Variants of a nanobody against a TlpA family protein disulfide reductase

The target is a TlpA family protein disulfide reductase from Bacteroidota.

Target sequence: MRKLLLLLLFLLPLHSFSQEKEMYAESILNKKAPVLVVEKWISDIPDTKGKFVLIDFWATWCTTYNLVIPQLNQFKTEFENDLIIIGISDESKRKVDKLIEPKIEYYSAIDSRRKSNKLLKLKALPHCIIIDPYGIVRWEGDPLLKGFELTSDVIKDIIKKYKNPKN

Starting nanobody, numbered sequentially along the chain: EVQLVESGGGLVQPGGSLTLSCAASGFAVGDYIMAWYRQAPGKKRELVAGITTSGFTYYMDSVKGRFTISRDNAKNSVYLQMNSLRAEDTAVYYCAAEFRSRAHSKRYWGQGTLVTVSS

Predicted complex (target, then binder):
């Protein structure tokens, strides 16, 4: 009877009931974010001190920007007191400037040499990370990935949990 | 087999209203990013409105406040309510479903429905 109970306990965990999150980059969740530098700012340079930072890695050839950009615009407005949003494209400023609609309403920068993409080992777009005020990555992935979407509620929970330091 | 069938297009006066419908089969509309695109003669196809799997809605600037996208999972359908129509809204309107995979996204299209706004 006890040997059968131990076998049943082993069998229960073996069947994963959670979907594996599809990742387009090496995971840095709950790790210190690497120093990300950009080649050029299209927007003003943000002051990120004391703020959460959402970085969106995007490109004009990845047409999901049509939905990601407007969703990030909403987050900018909703979380303006706690969150700085930065879009980083690996394209030239000229190519990014040709995109008229949807309009990027958050901070925007160019990394045409792909230094940040290579540092994160990005394999696909779109890819977002959220960095807390202490430099730790608290969210990463495709913001539109079914079952793992980046939503207002997800951001609210991250801000609530990580805004104040833990001893 | 994925299929998207648009309906509800037609001729309407400026300031009028139309409701476009998109009936989906082969997938559940609640599991995919659903969108309306439009294409005027000689123009590129452009995103008009979208609804994500999480329920976030997007609208292009020129239709904000006039158009509303909605989803009915029970009828497996997506709608575009178009109010205060203008001549520049004249186009073929396409329903789209965006399917994401590990390496890329794939977009499925309906056949389109014509909306003509003229006096």

All structures and effects on binding are estimates from a structure prediction model, and none has been measured.

1. As a variant of the starting design, the mutant with Y to V at position 58, in CDR2, is predicted to be a far stronger binder. Y58 lies against target P70 and P102 and hydrogen-bonds to target E101, whereas V58 rests on target L67 and P70. In CDR3, binder R102 shifts from target E22 to Y24. A compact aliphatic side chain may suit the leucine and proline surface well enough to outweigh the lost hydrogen bond. This mutant becomes the baseline, the design on which further edits are made.

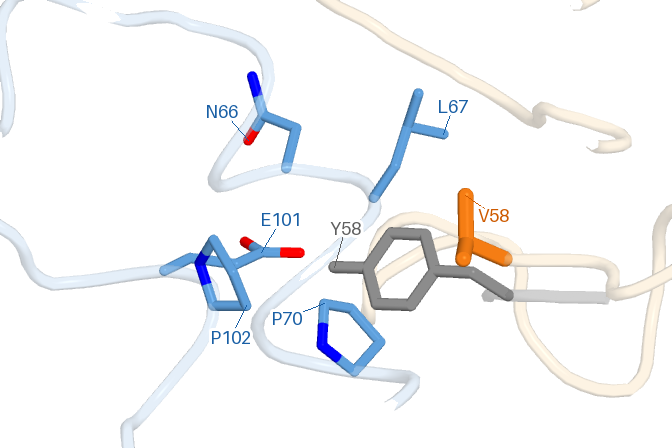
Y to V at position 58, with the old side chain in gray, the new one in orange and target N66, L67, P70, E101 and P102 in blue. These views use one predicted model apiece and draw its polar contacts as dashes; some don't hold up in repeat predictions, and the text doesn't count them.

2. R to F at position 102, in CDR3, applied to the baseline, yields a looser binder in the model. R102 lies against target Y24 and L145, while F102 finds no lasting partner. Binder R100 gains contact with target T64 and a hydrogen bond to the backbone of target L125, but these apparently do not compensate. The baseline keeps R102.

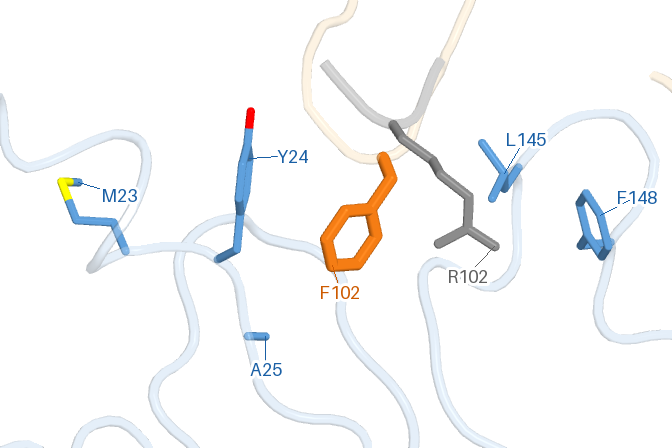
R to F at position 102, shown with target M23, Y24, L145 and F148.

3. The mutant with S to P at both positions 101 and 105, in CDR3, is a far weaker predicted binder than the baseline. S101 only grazes target L145, and P101 only grazes target Y24. Position 105 has no stable contact with either side chain. These contacts do not explain the loss. Proline may restrict the loop unfavorably, but this mutant does not separate the two edits, and neither is kept.

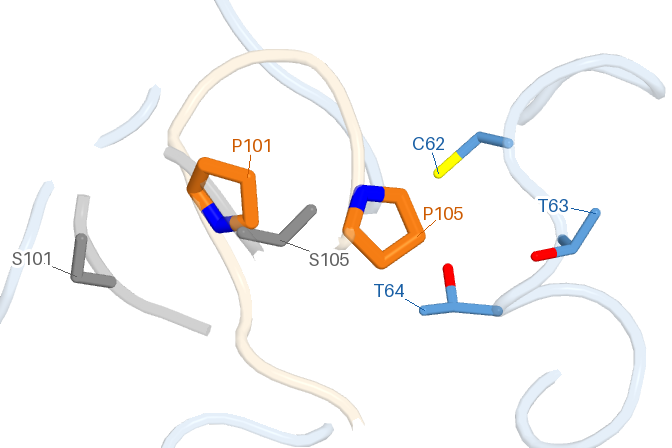
S to P at positions 101 and 105, with the old binder superposed on the new pose beside target C62, T63 and T64.

4. The edit R to Y at position 102 seems to hurt predicted binding. In place of the arginine's packing against target Y24 and L145, Y102 leans on target E22 and forms a backbone hydrogen bond to Y24. Neither aromatic replacement keeps the L145 contact, which suggests that the flexible arginine fits this surface better than a rigid ring. The baseline is unchanged.

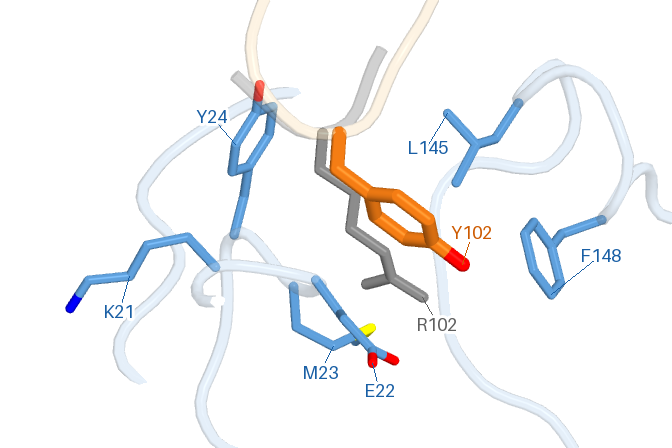
R to Y at position 102, shown with target E22, M23, Y24 and L145.

5. With V to K at position 58 and S to T at position 101, the nanobody is expected to bind far less readily. In the baseline, V58 sits on target L67 and P70, and S101 brushes target L145. The model cannot place the mutant reliably, so its contacts are unknown. A charged lysine is plausibly a poor match for the nonpolar patch, though its effect is not isolated. Both edits are dropped.

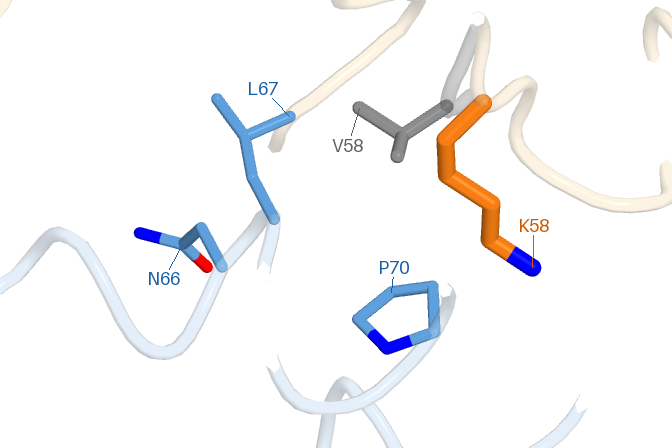
V to K at position 58, shown with target N66, L67 and P70.

6. As a variant of the baseline, the mutant with H to G at position 104, in CDR3, is a stronger predicted binder. H104 makes marginal contact with target M23, and G104 has no persistent contact. The gains lie elsewhere in the loop: binder F99 meets target K146, and the backbone of binder R100 hydrogen-bonds to the backbone of K146. Glycine may give the loop the freedom to settle against the target. G104 joins V58 in the baseline.

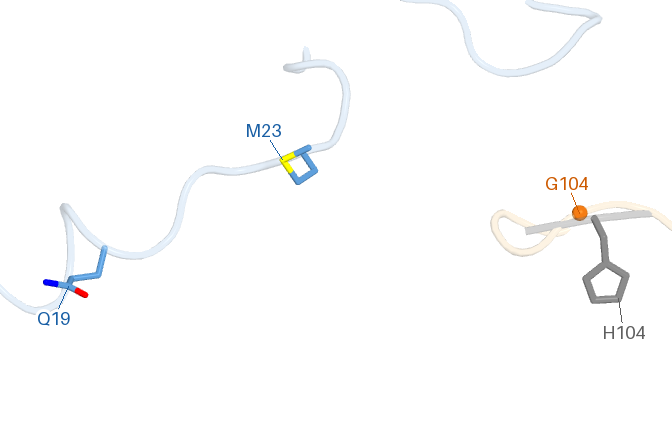
H to G at position 104, shown with target Q19 and M23.

7. F to I at position 56, in CDR2, and E to G at position 98, in CDR3, together yield a far looser binder in the model. In the baseline, F56 spreads across P70, Q71 and Q74 of a target helix, while E98 just reaches target T64. No dependable binding mode emerges for the mutant. Isoleucine may cover the helix less well than a flat ring, and glycine may loosen the base of CDR3, so either edit could be responsible. Neither is carried forward.

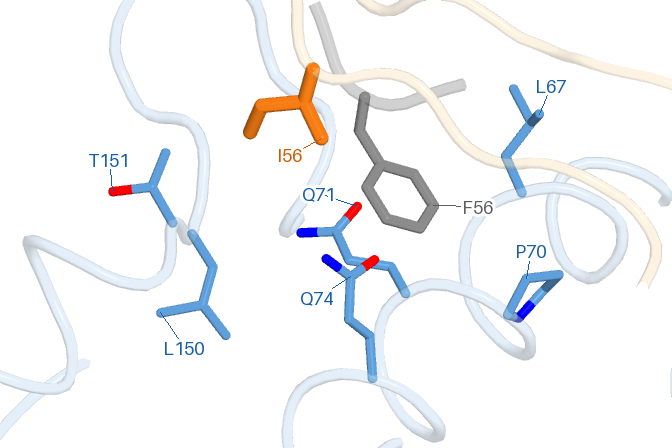
F to I at position 56, shown with target L67, P70, Q71 and Q74.

8. The mutant with T to G at position 52, in CDR2, is computed to be a far weaker binder than the baseline. T52 touches target L144 only lightly, yet without it the nanobody's position on the target becomes uncertain. So small a contact does not account for the result, and the threonine may also help to shape CDR2. T52 stays.

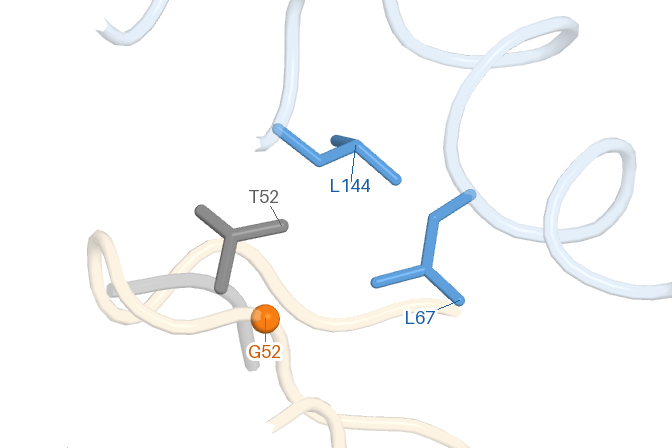
T to G at position 52, shown with target L67 and L144.

9. The edits F to Y at position 56 and R to H at position 100 seem to hurt predicted binding severely. In the baseline, F56 covers target P70, Q71 and Q74. R100, in CDR3, forms a salt bridge with target D142, lies against L144 and shares a backbone hydrogen bond with K146. The mutant's modelled placement is too uncertain to show what replaces these contacts. The added hydroxyl at 56, the shorter and mostly neutral histidine at 100, or both may be at fault. The baseline stands.

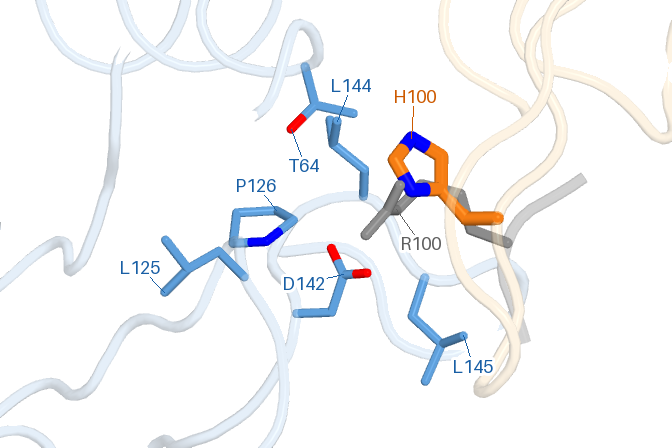
R to H at position 100, shown with target T64, P126, D142, L144 and L145.

10. With S to T at position 101 and S to P at position 105, the nanobody is predicted to bind more readily. Where S101 only skims target L145, T101 makes a backbone hydrogen bond to target Y24. Position 105, previously unengaged, now sets a proline ring against target C62 and P126. Binder E98 gains packing and a hydrogen bond with target T64, and binder R100 trades target L144 for Y24. Binder D31 and F99 lose their packing against target K146.
Both edits enter the baseline, and neither can take the credit alone. Their result here suggests that P101 and K58 cause the losses in mutants 3 and 5, although those mutants also lack G104.

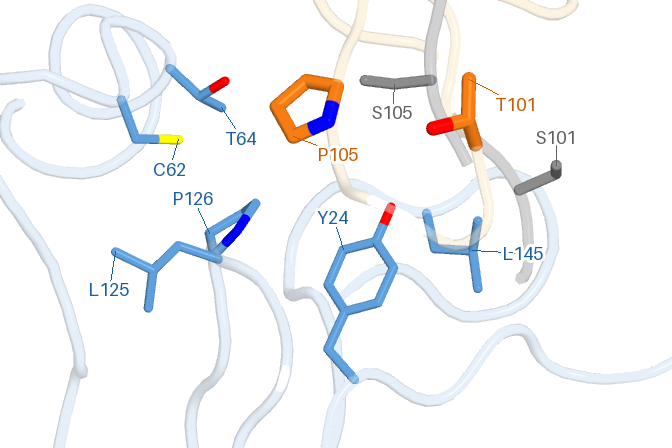
S to P at position 105 and S to T at position 101, shown with target Y24, C62, T64, P126 and L145.

11. As a variant of this baseline, the mutant with T to L at position 52 is a far weaker predicted binder. T52 now nestles against target L67 and L144, and L52 meets the same pair. However, binder T53 and S54 lose their packing against target K146 and E149, respectively, as does binder E98 against target T64. Binder D31 regains packing with target K146, and binder R100 with target L144. The bulkier leucine may displace its CDR2 neighbors. Given the glycine result, the site appears to favor a side chain of threonine's size, and T52 is retained.

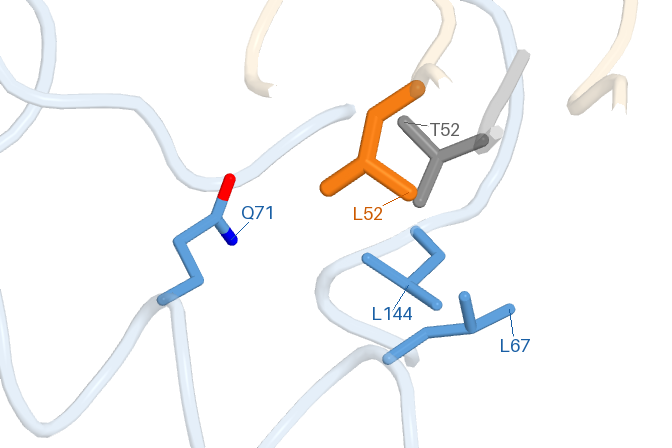
T to L at position 52, shown with target L67, Q71 and L144.

12. V to M at position 58 and R to H at position 100, applied together, yield a far looser binder in the model. M58 keeps the valine's partners, target L67 and P70. R100 lies along target Y24, D142 and L145 and forms the salt bridge with D142. H100 instead touches target T64, P126, D142, L144 and L145, with a hydrogen bond to D142 and a backbone hydrogen bond to K146. Binder T53, S54 and E98 lose the same packing as in mutant 11. The histidine's wider contact may not make up for the lost charge pair, but the longer methionine could also contribute. Neither edit is kept.

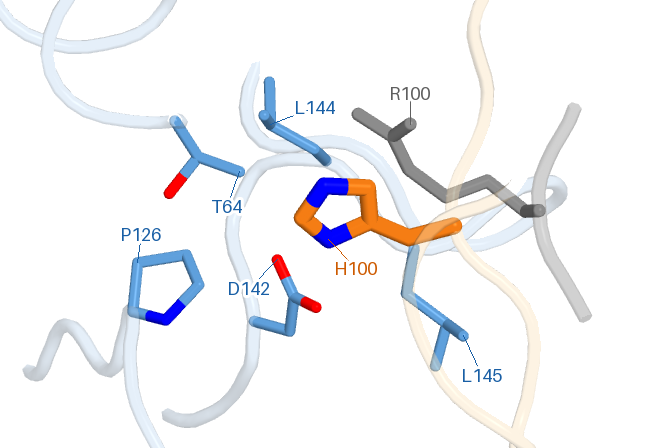
R to H at position 100, with the old binder superposed on the new pose beside target T64, P126, D142, L144 and L145.

13. The mutant with E to D at position 98 and K to S at position 106, both in CDR3, is expected to be a far weaker binder than the baseline. E98 rests against target T64 and hydrogen-bonds to it, while the shorter D98 scarcely reaches it. Neither K106 nor S106 engages the target steadily. Binder R100 and T101 lose their interactions with target Y24, and binder P105 leaves target P126. Glutamate's reach may help to hold the loop in place, although an indirect effect of S106 cannot be excluded. Both edits are discarded.

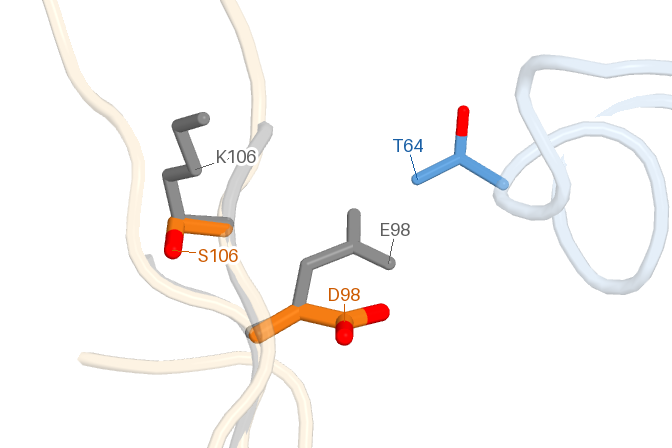
E to D at position 98 and K to S at position 106, shown with target T64.

14. The edit R to N at position 100 seems to hurt predicted binding greatly. N100 offers target D142 a hydrogen bond in place of the salt bridge and lacks the arginine's packing against target Y24, D142 and L145. The hydrogen bonds from binder E98 to target T64 and from binder T101 to target Y24 disappear, as does the contact of binder P105 with target P126. This single edit suggests that arginine's length and charge support much of the CDR3 interface. R100 remains in the baseline.

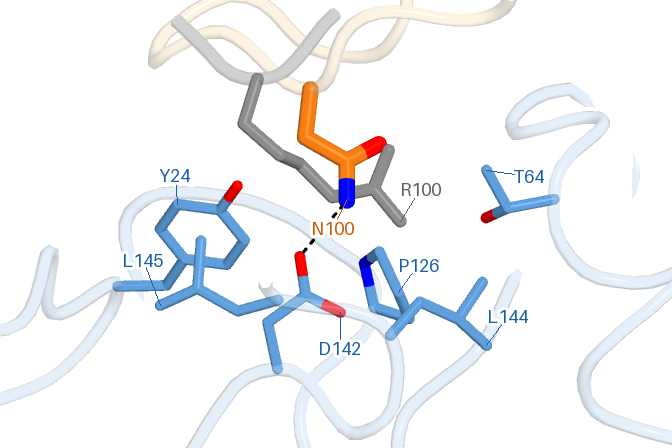
R to N at position 100, shown with target Y24, T64, P126, D142 and L145.

15. With F to N at position 56, the nanobody is predicted to bind far less readily. F56 lies over target P70 and Q71, and the model finds no convincing arrangement for the complex with N56. A small polar amide probably cannot replace the broad nonpolar face that the ring presents to the helix. The edit is not kept.

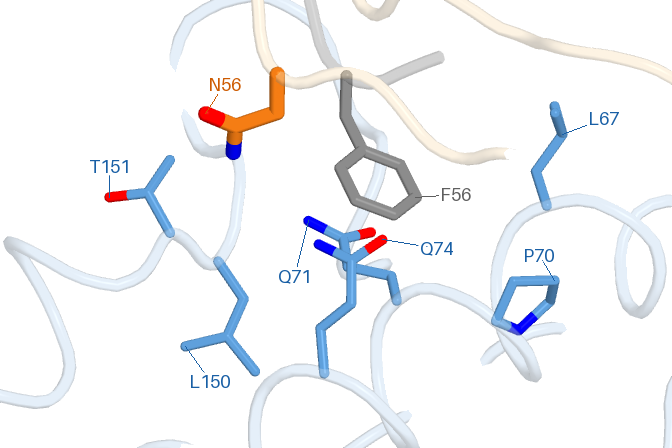
F to N at position 56, shown with target L67, P70, Q71 and Q74.

The best design overall is mutant 10, which carries V58, T101, G104 and P105. It is predicted to bind far better than the starting design, and its interface is modelled with confidence.

Final sequence: EVQLVESGGGLVQPGGSLTLSCAASGFAVGDYIMAWYRQAPGKKRELVAGITTSGFTVYMDSVKGRFTISRDNAKNSVYLQMNSLRAEDTAVYYCAAEFRTRAGPKRYWGQGTLVTVSS

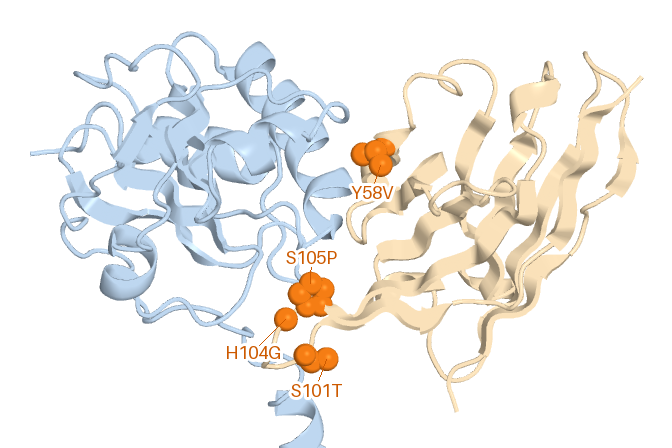
The whole final complex, with the target in pale blue, the binder in pale orange and the side chains that differ from the start as orange spheres.

The predictions favor a binder that covers the target helix around L67, P70 and Q71 with closely fitted, largely nonpolar side chains. In CDR2, this means a compact valine at 58, a phenylalanine ring at 56 and a threonine at 52, which shares target L67 and L144 with binder I33. Polar links from binder D31, T53 and R107 to target K146, E149 and T63, respectively, appear in both the starting and final designs, but no mutant tests them.

In CDR3, the predictions favor a long, positive arginine at 100 paired with target D142, and probably a glutamate at 98 long enough to reach target T64. They also favor glycine at 104 and the combination of T101 and P105, which engages target Y24, C62 and P126. They argue against glycine or leucine at 52, asparagine at 56 or 100, and phenylalanine or tyrosine at 102. Lysine or methionine at 58, isoleucine or tyrosine at 56, shorter residues at 98, histidine at 100 and proline at 101 are also suspect, although each appears only alongside another edit.